# Tuning an antibody against a tyrosine recombinase

The target is a tyrosine-type recombinase/integrase from Enterobacterales, possibly a single domain of it. The site spans helices, strands and loops, and mixes charged side chains with hydrophobic ones.

Target sequence: HFLNDLAGYTGSIITKTATQIIMLTGVRTQELRFARWEDINLEKKLWEIPAEVMKMKRPHIVPLSEQVITLFKQLEPISKHYPLVFIGRNDPRKPISKESINQVIELIGYKGRLTGHGFRHTMS

Starting antibody Fv: VH: QVQLQQSGPRLVRPSQTLSLTCAISGDSVSDTTVAWSWIRQSPSRGLEWLGRTFYMERWVNEYAVSVKSRITVNPDTSRNQFTLQLNSVTPEDTALYYCARRPGTRNRNAFDYWGQGTLVTVSS VL: QSALTQPASVSGSPGQSITISCTGTSSEVVLGFKVTWYQQHPDKAPKVLLYYFDTRASGVSSRFSGSKSGNTASLTISGLQAEDQADYHCSSRALGRTYVFGGGTKLTVL

Structure prediction before any mutation:
């Protein structure tokens, strides 16, 4: 449901893709924002989240579905030559802002709530 | 063209601190697309990655588990160099030490430029 | 004790093909497995031959090729020449944002 509404979102491809990956993997916003290409292994279908980002003693391994792999591949031509997967619009040394992701989630959630019973009537 | 020039003492006494410097030309130590590493080589252990520093929003340091408690890698932006400090050395730290660059592009799993090497002997 | 295992030595005659293996043995390496191959002549720093298992670095002869199967990467040198006599190292990413090297393989050209 939320993913269908997100499919209609026309904003930044990086922000859209980031939100899709959060929804499909359940990772925390800070874990997603600071993802590095070096931690993504598309052949092994794994994403390493380091212990320091998780505030844990050992790294957490996120298995990647084919849907999520496709989303990471969509970003390769955009950001593969930078360390971060989800680069900032104005500065590739920084990740996309937490506010940008929250705004997309809130916009889609607010739009869905606004058209609650009416999801069948409006889908823009 | 990137060049890495090493300097530092060749003899260090046990329990002292080993300190080496790697001066960079043709690139910046603060280049956000690359990382700066120290690697050593000994007959008994072969090549051994020790750690790295790089800039991504802030300076990031990552170290091999085997030396994590004793190692510091510091950038020096004013001199365009980075240093290795290894505390409490023993004769087992005798090795040929290299600095090396990890590129941020398609071959970021490799070390593409290496210093000339510095043989450090730890002996009384 | 390396988390990447290479044979200690291999030999071949000029014109032959030889293969050097690199096998990941720890879970940290196996889960992060991404192999780079280096050539090192005496008194020189290592030089990249192949990265990401099989992609040749700029200027590296097509006589050098790579492959992988499971947790083993292989470097093949075809048409062996005297100047190929060197040490060969593999390296891989490992979990925890670290890198490991194999023990190295000494290639002798007879």
């Amino acid at each position: 449901h939320f993913l269908n509404d997100l499919a209609g979102y026309t904003g930044s491809i990086i922000t859209k893709t980031a939100t899709q990956i959060i929804m499909l993997t359940g990772v925390r916003t800070q874990e997603l924002r600071f993802a590095r290409w070096e931690d993504i292994n598309l052949e092994k279908k794994l994403w390493e989240i380091p212990a320091e980002v998780m505030k844990m003693k050992r790294p957490h391994i996120v298995p990647l579905s084919e849907q999520v792999i496709t989303l990471f591949k969509q970003l390769e031509p955009i950001s593969k030559h930078y360390p971060l997967v989800f680069i900032g619009r104005n500065d590739p040394r920084k990740p996309i802002s937490k506010e940008s992701i929250n705004q997309v989630i809130e916009l889609i959630g607010y739009k869905g709530r606004l058209t609650g019973h009416g999801f069948r009537h409006t889908m823009s | 063209q990137v060049q890495l020039q090493q300097s530092g003492p060749r003899l260090v006494r046990p329990s002292q601190t080993l300190s080496l410097t790697c001066a960079i030309s043709g690139d910046s130590v603060s280049d956000t697309t690359v990382a700066w590493s120290w690697i050593r080589q000994s007959p008994s252990r072969g090549l051994e990655w020790l750690g790295r520093t790089f800039y991504m929003e802030r300076w990031v340091n990552e170290y091999a588990v085997s030396v994590k408690s004793r190692i510091t890698v510091n950038p020096d932006t004013s001199r365009n160099q980075f240093t290795l400090q290894l505390n409490s050395v023993t004769p087992e730290d005798t090795a040929l030490y290299y600095c090396a660059r990890r590129p941020g592009t398609r071959n970021r799993n490799a070390f593409d430029y290496w210093g000339q090497g510095t043989l450090v002997t730890v002996s009384s | 004790q390396s988390a990447l295992t290479q044979p200690a030595s291999v030999s071949g005659s000029p014109g032959q093909s030889i293969t050097i293996s690199c096998t990941g043995t720890s879970s940290e390496v196996v889960l992060g497995f991404k192999v780079t191959w280096y050539q090192q002549h005496p008194d020189k720093a290592p030089k990249v031959l192949l990265y990401y298992f099989d992609t040749r670095a700029s200027g590296v002869s097509s006589r050098f090729s790579g492959s992988k199967s499971g947790n083993t990467a292989s470097l093949t040198i075809s048409g062996l020449q005297a100047e190929d006599q060197a040490d060969y190292h593999c390296s891989s990413r490992a979990l925890g944002r670290t890198y490991v090297f194999g023990g190295g393989t000494k290639l002798t050209v007879l």

Every structure and binding outcome here comes from prediction rather than experiment. Residues are numbered sequentially along each chain, not by an antibody scheme. Each step makes substitutions in the parent, the best design so far.

## 1. Heavy-chain F54Y/light-chain G32R

Heavy-chain F54, in CDR-H2, grazes target R36, and light-chain G32, in CDR-L1, grazes target N41. If built, would this variant bind better than the parent?

Probably not; they are predicted to be about even, so the parent stays. Y54 rests against target R36, while R32 forms salt bridges with target D39 and E48 and a hydrogen bond to the E38 backbone. Heavy-chain E62 loses its salt bridge to target R36, which may offset these gains.

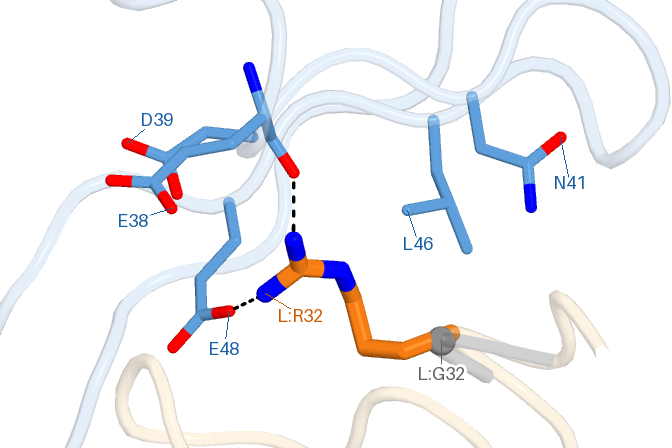
Light-chain G32R, old side chain gray and new orange, with target E38, D39, N41, L46 and E48 in blue. Here and below, any dashes link polar atoms that lie close in one sampled model; the text counts only contacts that most of the models share.

## 2. Heavy-chain R52Y/light-chain F33Q

Heavy-chain R52, in CDR-H2, pairs with target E38 near the like-charged R36. Light-chain F33, in CDR-L1, brushes target N41 and K44. Do the substitutions help or harm predicted binding?

They harm it greatly and are dropped. No reliable pose emerges. Losing the E38 salt bridge is a plausible cause, but F33Q could also be responsible.

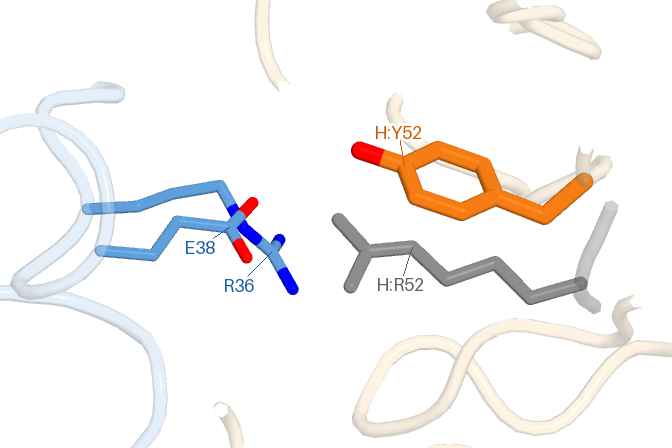
Heavy-chain R52Y with target R36 and E38.

## 3. Heavy-chain M56L/light-chain L31I

Heavy-chain M56, in CDR-H2, lies against target R36, P83 and L84. Light-chain L31, in CDR-L1, meets target L46. Would this variant bind more weakly than the parent, or more strongly?

More strongly, the prediction says, and it becomes the parent. Both new residues keep the old partners, so the contacts do not explain the gain, and neither substitution can be credited alone.

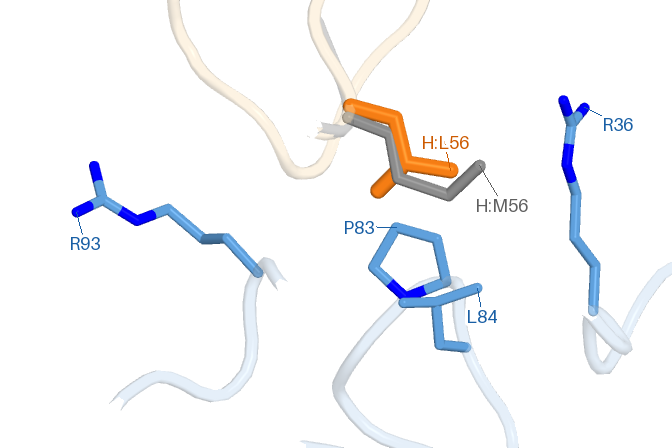
Heavy-chain M56L with target R36, P83, L84 and R93.

## 4. Light-chain I31D/A94K

Light-chain I31 touches target L46, and light-chain A94, in CDR-L3, just reaches target E48. Is the variant better, worse or tied?

Far worse in the prediction, with no dependable pose, so the parent stays. Aspartate probably suits the hydrophobic L46 poorly, although the bulkier lysine may also interfere.

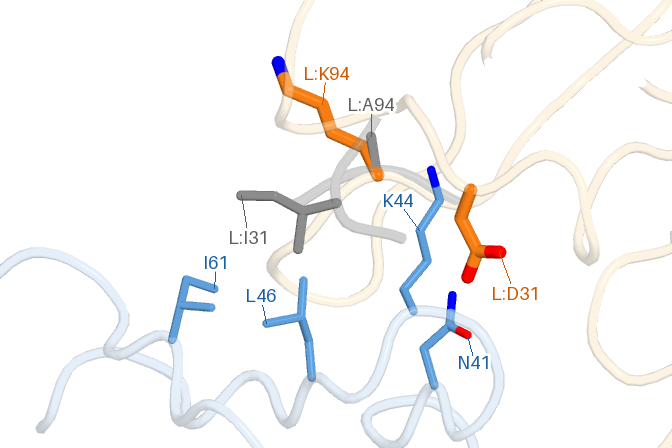
Light-chain I31D/A94K laid onto the parent's pose, with target N41, K44, L46 and I61.

## 5. Light-chain R97Y

Light-chain R97, in CDR-L3, forms a salt bridge with target D39 and lies against P50 and the like-charged R36. Is tyrosine expected to increase affinity?

No; a large decrease is expected, and the substitution is rejected. The variant cannot be placed with confidence. Pairing with D39 appears to outweigh any repulsion from R36.

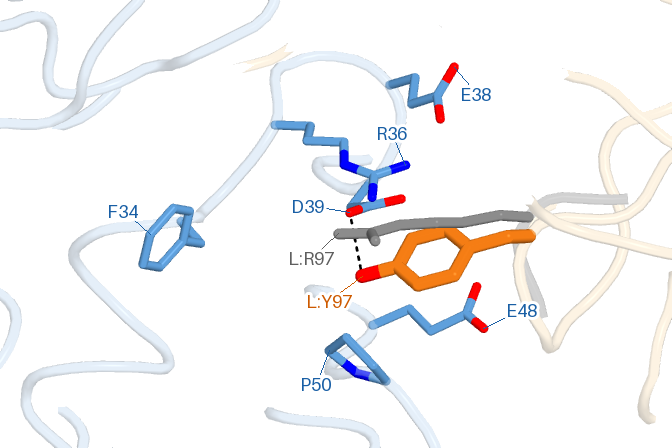
Light-chain R97Y with target R36, E38, D39 and P50.

## 6. Light-chain I31M

Light-chain I31 rests on target L46. What does methionine do to affinity?

It leaves predicted affinity about the same, so isoleucine stays. M31 reaches target I61 as well as L46. This patch seems to accept either hydrophobic residue, with methionine's flexibility perhaps cancelling the benefit of its reach.

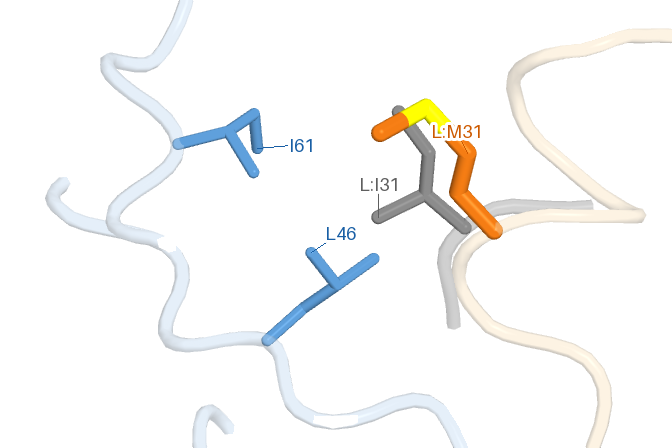
Light-chain I31M with target L46 and I61.

## 7. Heavy-chain G104P/light-chain R93K

Heavy-chain G104, in CDR-H3, skims target H81. Light-chain R93, in CDR-L3, makes salt bridges with target E38, D39 and E48 and hydrogen-bonds to the E38 backbone. Would this variant outdo the parent?

Probably not; the prediction is roughly a draw, and the parent stays. K93 keeps only packing against target E38. Meanwhile P104 meets target H81, heavy-chain T33 meets target H81 and Y82, and heavy-chain Y55 meets target R93. The added packing may compensate for the lost polar contacts.

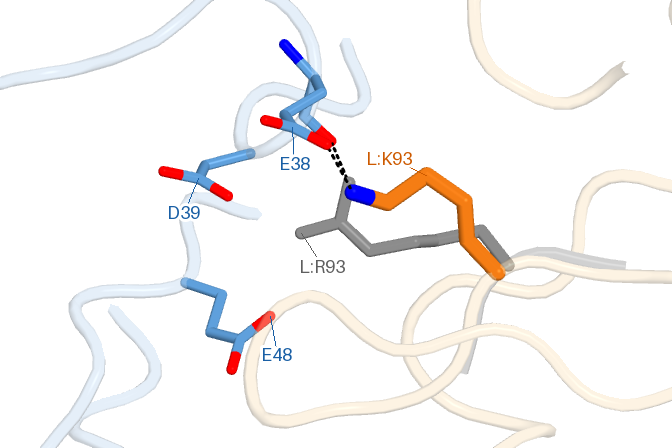
Light-chain R93K with target E38, D39 and E48.

## 8. Light-chain L95W

Light-chain L95, in CDR-L3, sits against target E48 and P59. Put plainly, does tryptophan help or harm?

It harms predicted binding, so leucine is kept. W95 still touches P59 but loses E48, suggesting that the large, rigid ring fits less well.

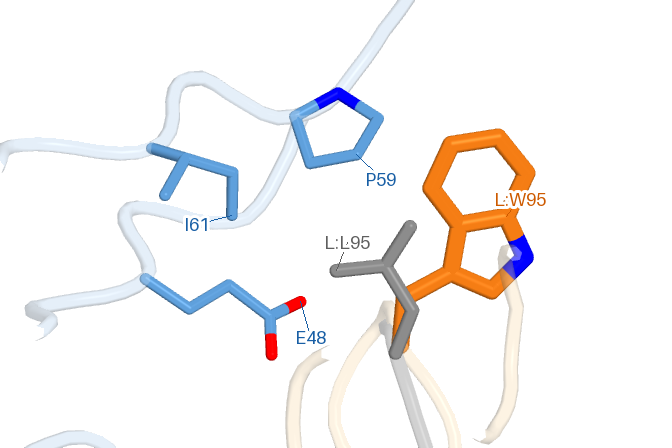
Light-chain L95W with target E48, P59 and I61.

## 9. Heavy-chain L56W/light-chain R97Y

Heavy-chain L56 contacts target R36, P83 and L84, while light-chain R97 pairs with target D39 and touches R36 and P50. Would binding be weaker or stronger?

Much weaker, by prediction, and both substitutions are discarded. There is no trustworthy pose to inspect. R97Y alone produces a similar drop, so this step says little about W56.

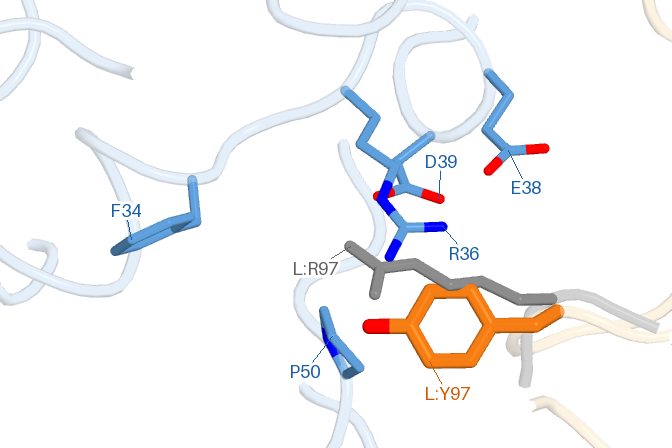
Light-chain R97Y laid onto the parent's pose, with target R36, E38, D39 and P50.

## 10. Heavy-chain F54E

Heavy-chain F54 now packs against target R36. Does glutamate rate as better, worse or a tie?

Much worse for computed binding, so phenylalanine stays. E54 gains a salt bridge to R36 but sits near target E38, and heavy-chain E62 loses its own bridge to R36. The likely cost is giving up an aromatic face and placing an acid near E38, merely to exchange salt bridges.

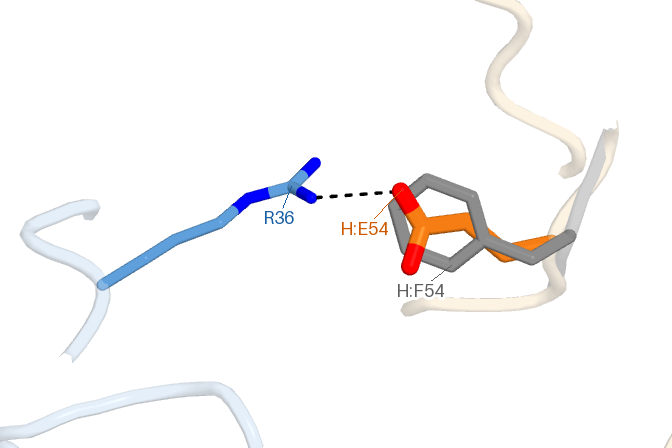
Heavy-chain F54E with target R36.

## 11. Heavy-chain N107D/light-chain V30Y

Heavy-chain N107, in CDR-H3, has no lasting target contact, and light-chain V30, in CDR-L1, grazes target K44. Is affinity expected to rise?

Yes, an increase is expected, and this variant becomes the parent. D107 hydrogen-bonds to target H81, while Y30 still only grazes K44. Heavy-chain T105 gains contact with target Y82, and heavy-chain R106 meets target W37 and pairs with E76. In exchange, heavy-chain R108 loses hydrogen bonds to the target backbone, and light-chain K68 loses its bridge to target E43. A resettled CDR-H3 may explain the gain, though neither substitution is tested alone.

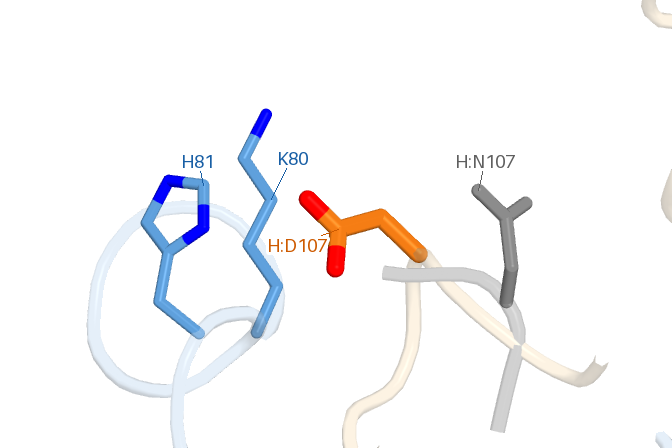
Heavy-chain N107D, with the earlier binder laid onto the new pose, beside target K80 and H81.

## 12. Light-chain G32D/R97N

Light-chain G32 brushes target N41, and light-chain R97 still engages target D39, R36 and P50. What do these substitutions do to affinity?

They sharply reduce predicted affinity and are not kept. N97 makes only a hydrogen bond to D39, and D32 scarcely reaches target N41 and E43. Light-chain I31 loses its hold on target N41, L46 and I61, although salt bridges form elsewhere. Removing a positive charge and adding a negative one probably suits this acidic region poorly.

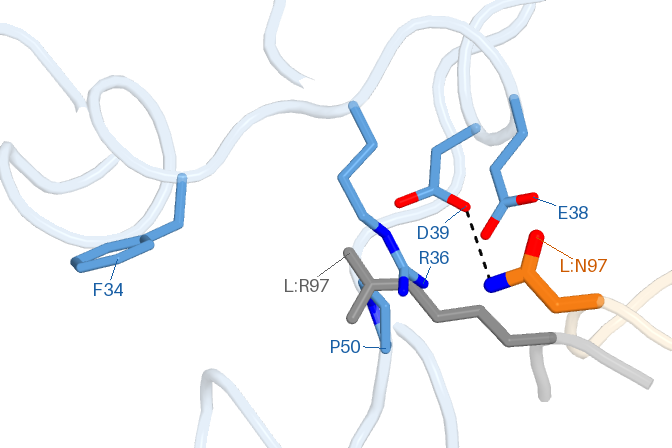
Light-chain R97N with target R36, E38, D39 and P50.

## 13. Heavy-chain G104T

Heavy-chain G104 now lightly touches target Y82 and P83. Would a threonine variant beat the parent?

Most likely, yes; it is predicted to bind better and becomes the parent. T104 hydrogen-bonds to target R36 and packs against E38. Heavy-chain L56 shifts from target R36 to F34, heavy-chain T33 meets target P83, and heavy-chain E62 leaves target R36 and E38 to lie near E52. A small polar side chain may satisfy R36 without bringing negative charge near E38.

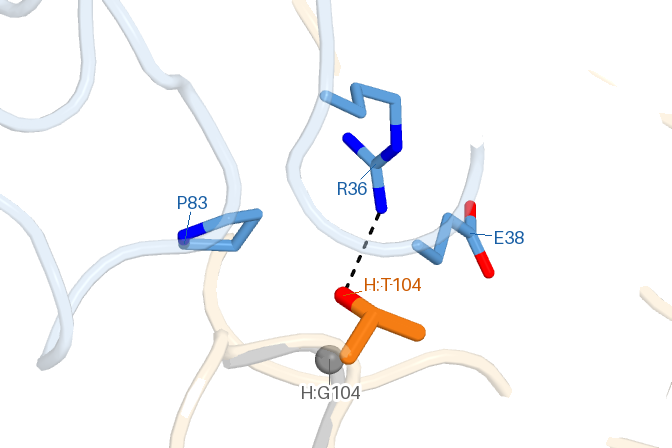
Heavy-chain G104T with target R36, E38 and P83.

## 14. Light-chain I31L/R97Y

Light-chain I31 contacts target L46 and I61, and its backbone hydrogen-bonds to N41. Light-chain R97 pairs with target D39 and touches P50. Does this combination help or harm?

It harms modelled binding, so the parent stands. Y97 packs broadly from target R36 to P50 and hydrogen-bonds to the E48 and I49 backbone, but lacks the salt bridge. L31 loses steady contact, and heavy-chain T104 loses its bond to target R36. Tyrosine's extra contacts apparently cannot repay these losses, though the blame may be shared with L31.

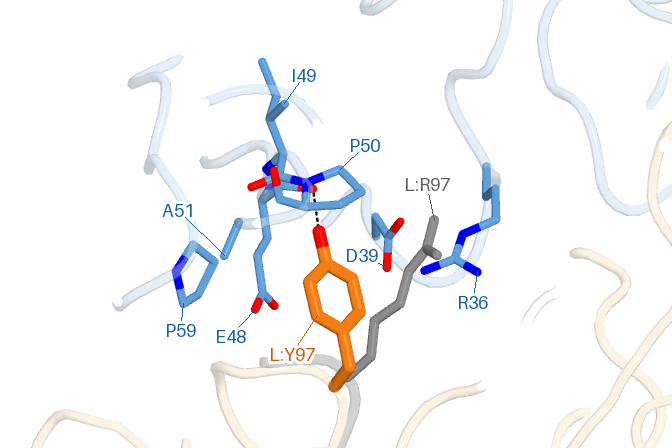
Light-chain R97Y with target R36, D39, E48, I49 and P50.

## The resulting design

The best design comes from step 13 and is predicted to bind far better than the start. It carries heavy-chain M56L/G104T/N107D and light-chain V30Y/L31I.

Final sequence: VH: QVQLQQSGPRLVRPSQTLSLTCAISGDSVSDTTVAWSWIRQSPSRGLEWLGRTFYLERWVNEYAVSVKSRITVNPDTSRNQFTLQLNSVTPEDTALYYCARRPTTRDRNAFDYWGQGTLVTVSS VL: QSALTQPASVSGSPGQSITISCTGTSSEVYIGFKVTWYQQHPDKAPKVLLYYFDTRASGVSSRFSGSKSGNTASLTISGLQAEDQADYHCSSRALGRTYVFGGGTKLTVL

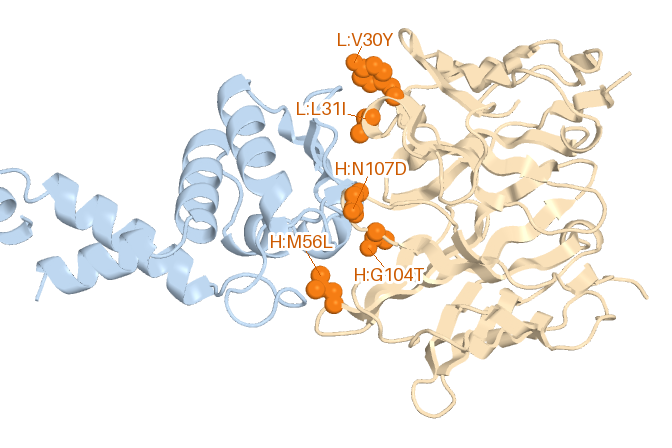
The final complex, target pale blue and binder pale orange, with side chains that differ from the start as orange spheres.

## What this target wants

The predictions favor positive side chains facing target E38, D39 and E48. The evidence is strongest for light-chain R97, since every variant replacing it fares worse. Heavy-chain R52 and light-chain R93 also supply salt bridges, although a variant containing R93K ties.

Around this charged center, they favor medium-sized hydrophobic residues: light-chain isoleucine or methionine at 31 against target L46 and I61, light-chain L95 against target P59, and heavy-chain L56 against target F34 and L84. Target R36 is well served by an aromatic residue at heavy-chain 54 and threonine at heavy-chain 104. Heavy-chain T105, R106 and D107 hold the target's K80–P83 loop.

The predictions argue against glutamate at heavy-chain 54 and tryptophan at light-chain 95. Less certainly, because these come paired with other substitutions, they also disfavor aspartate at light-chain 31 or 32.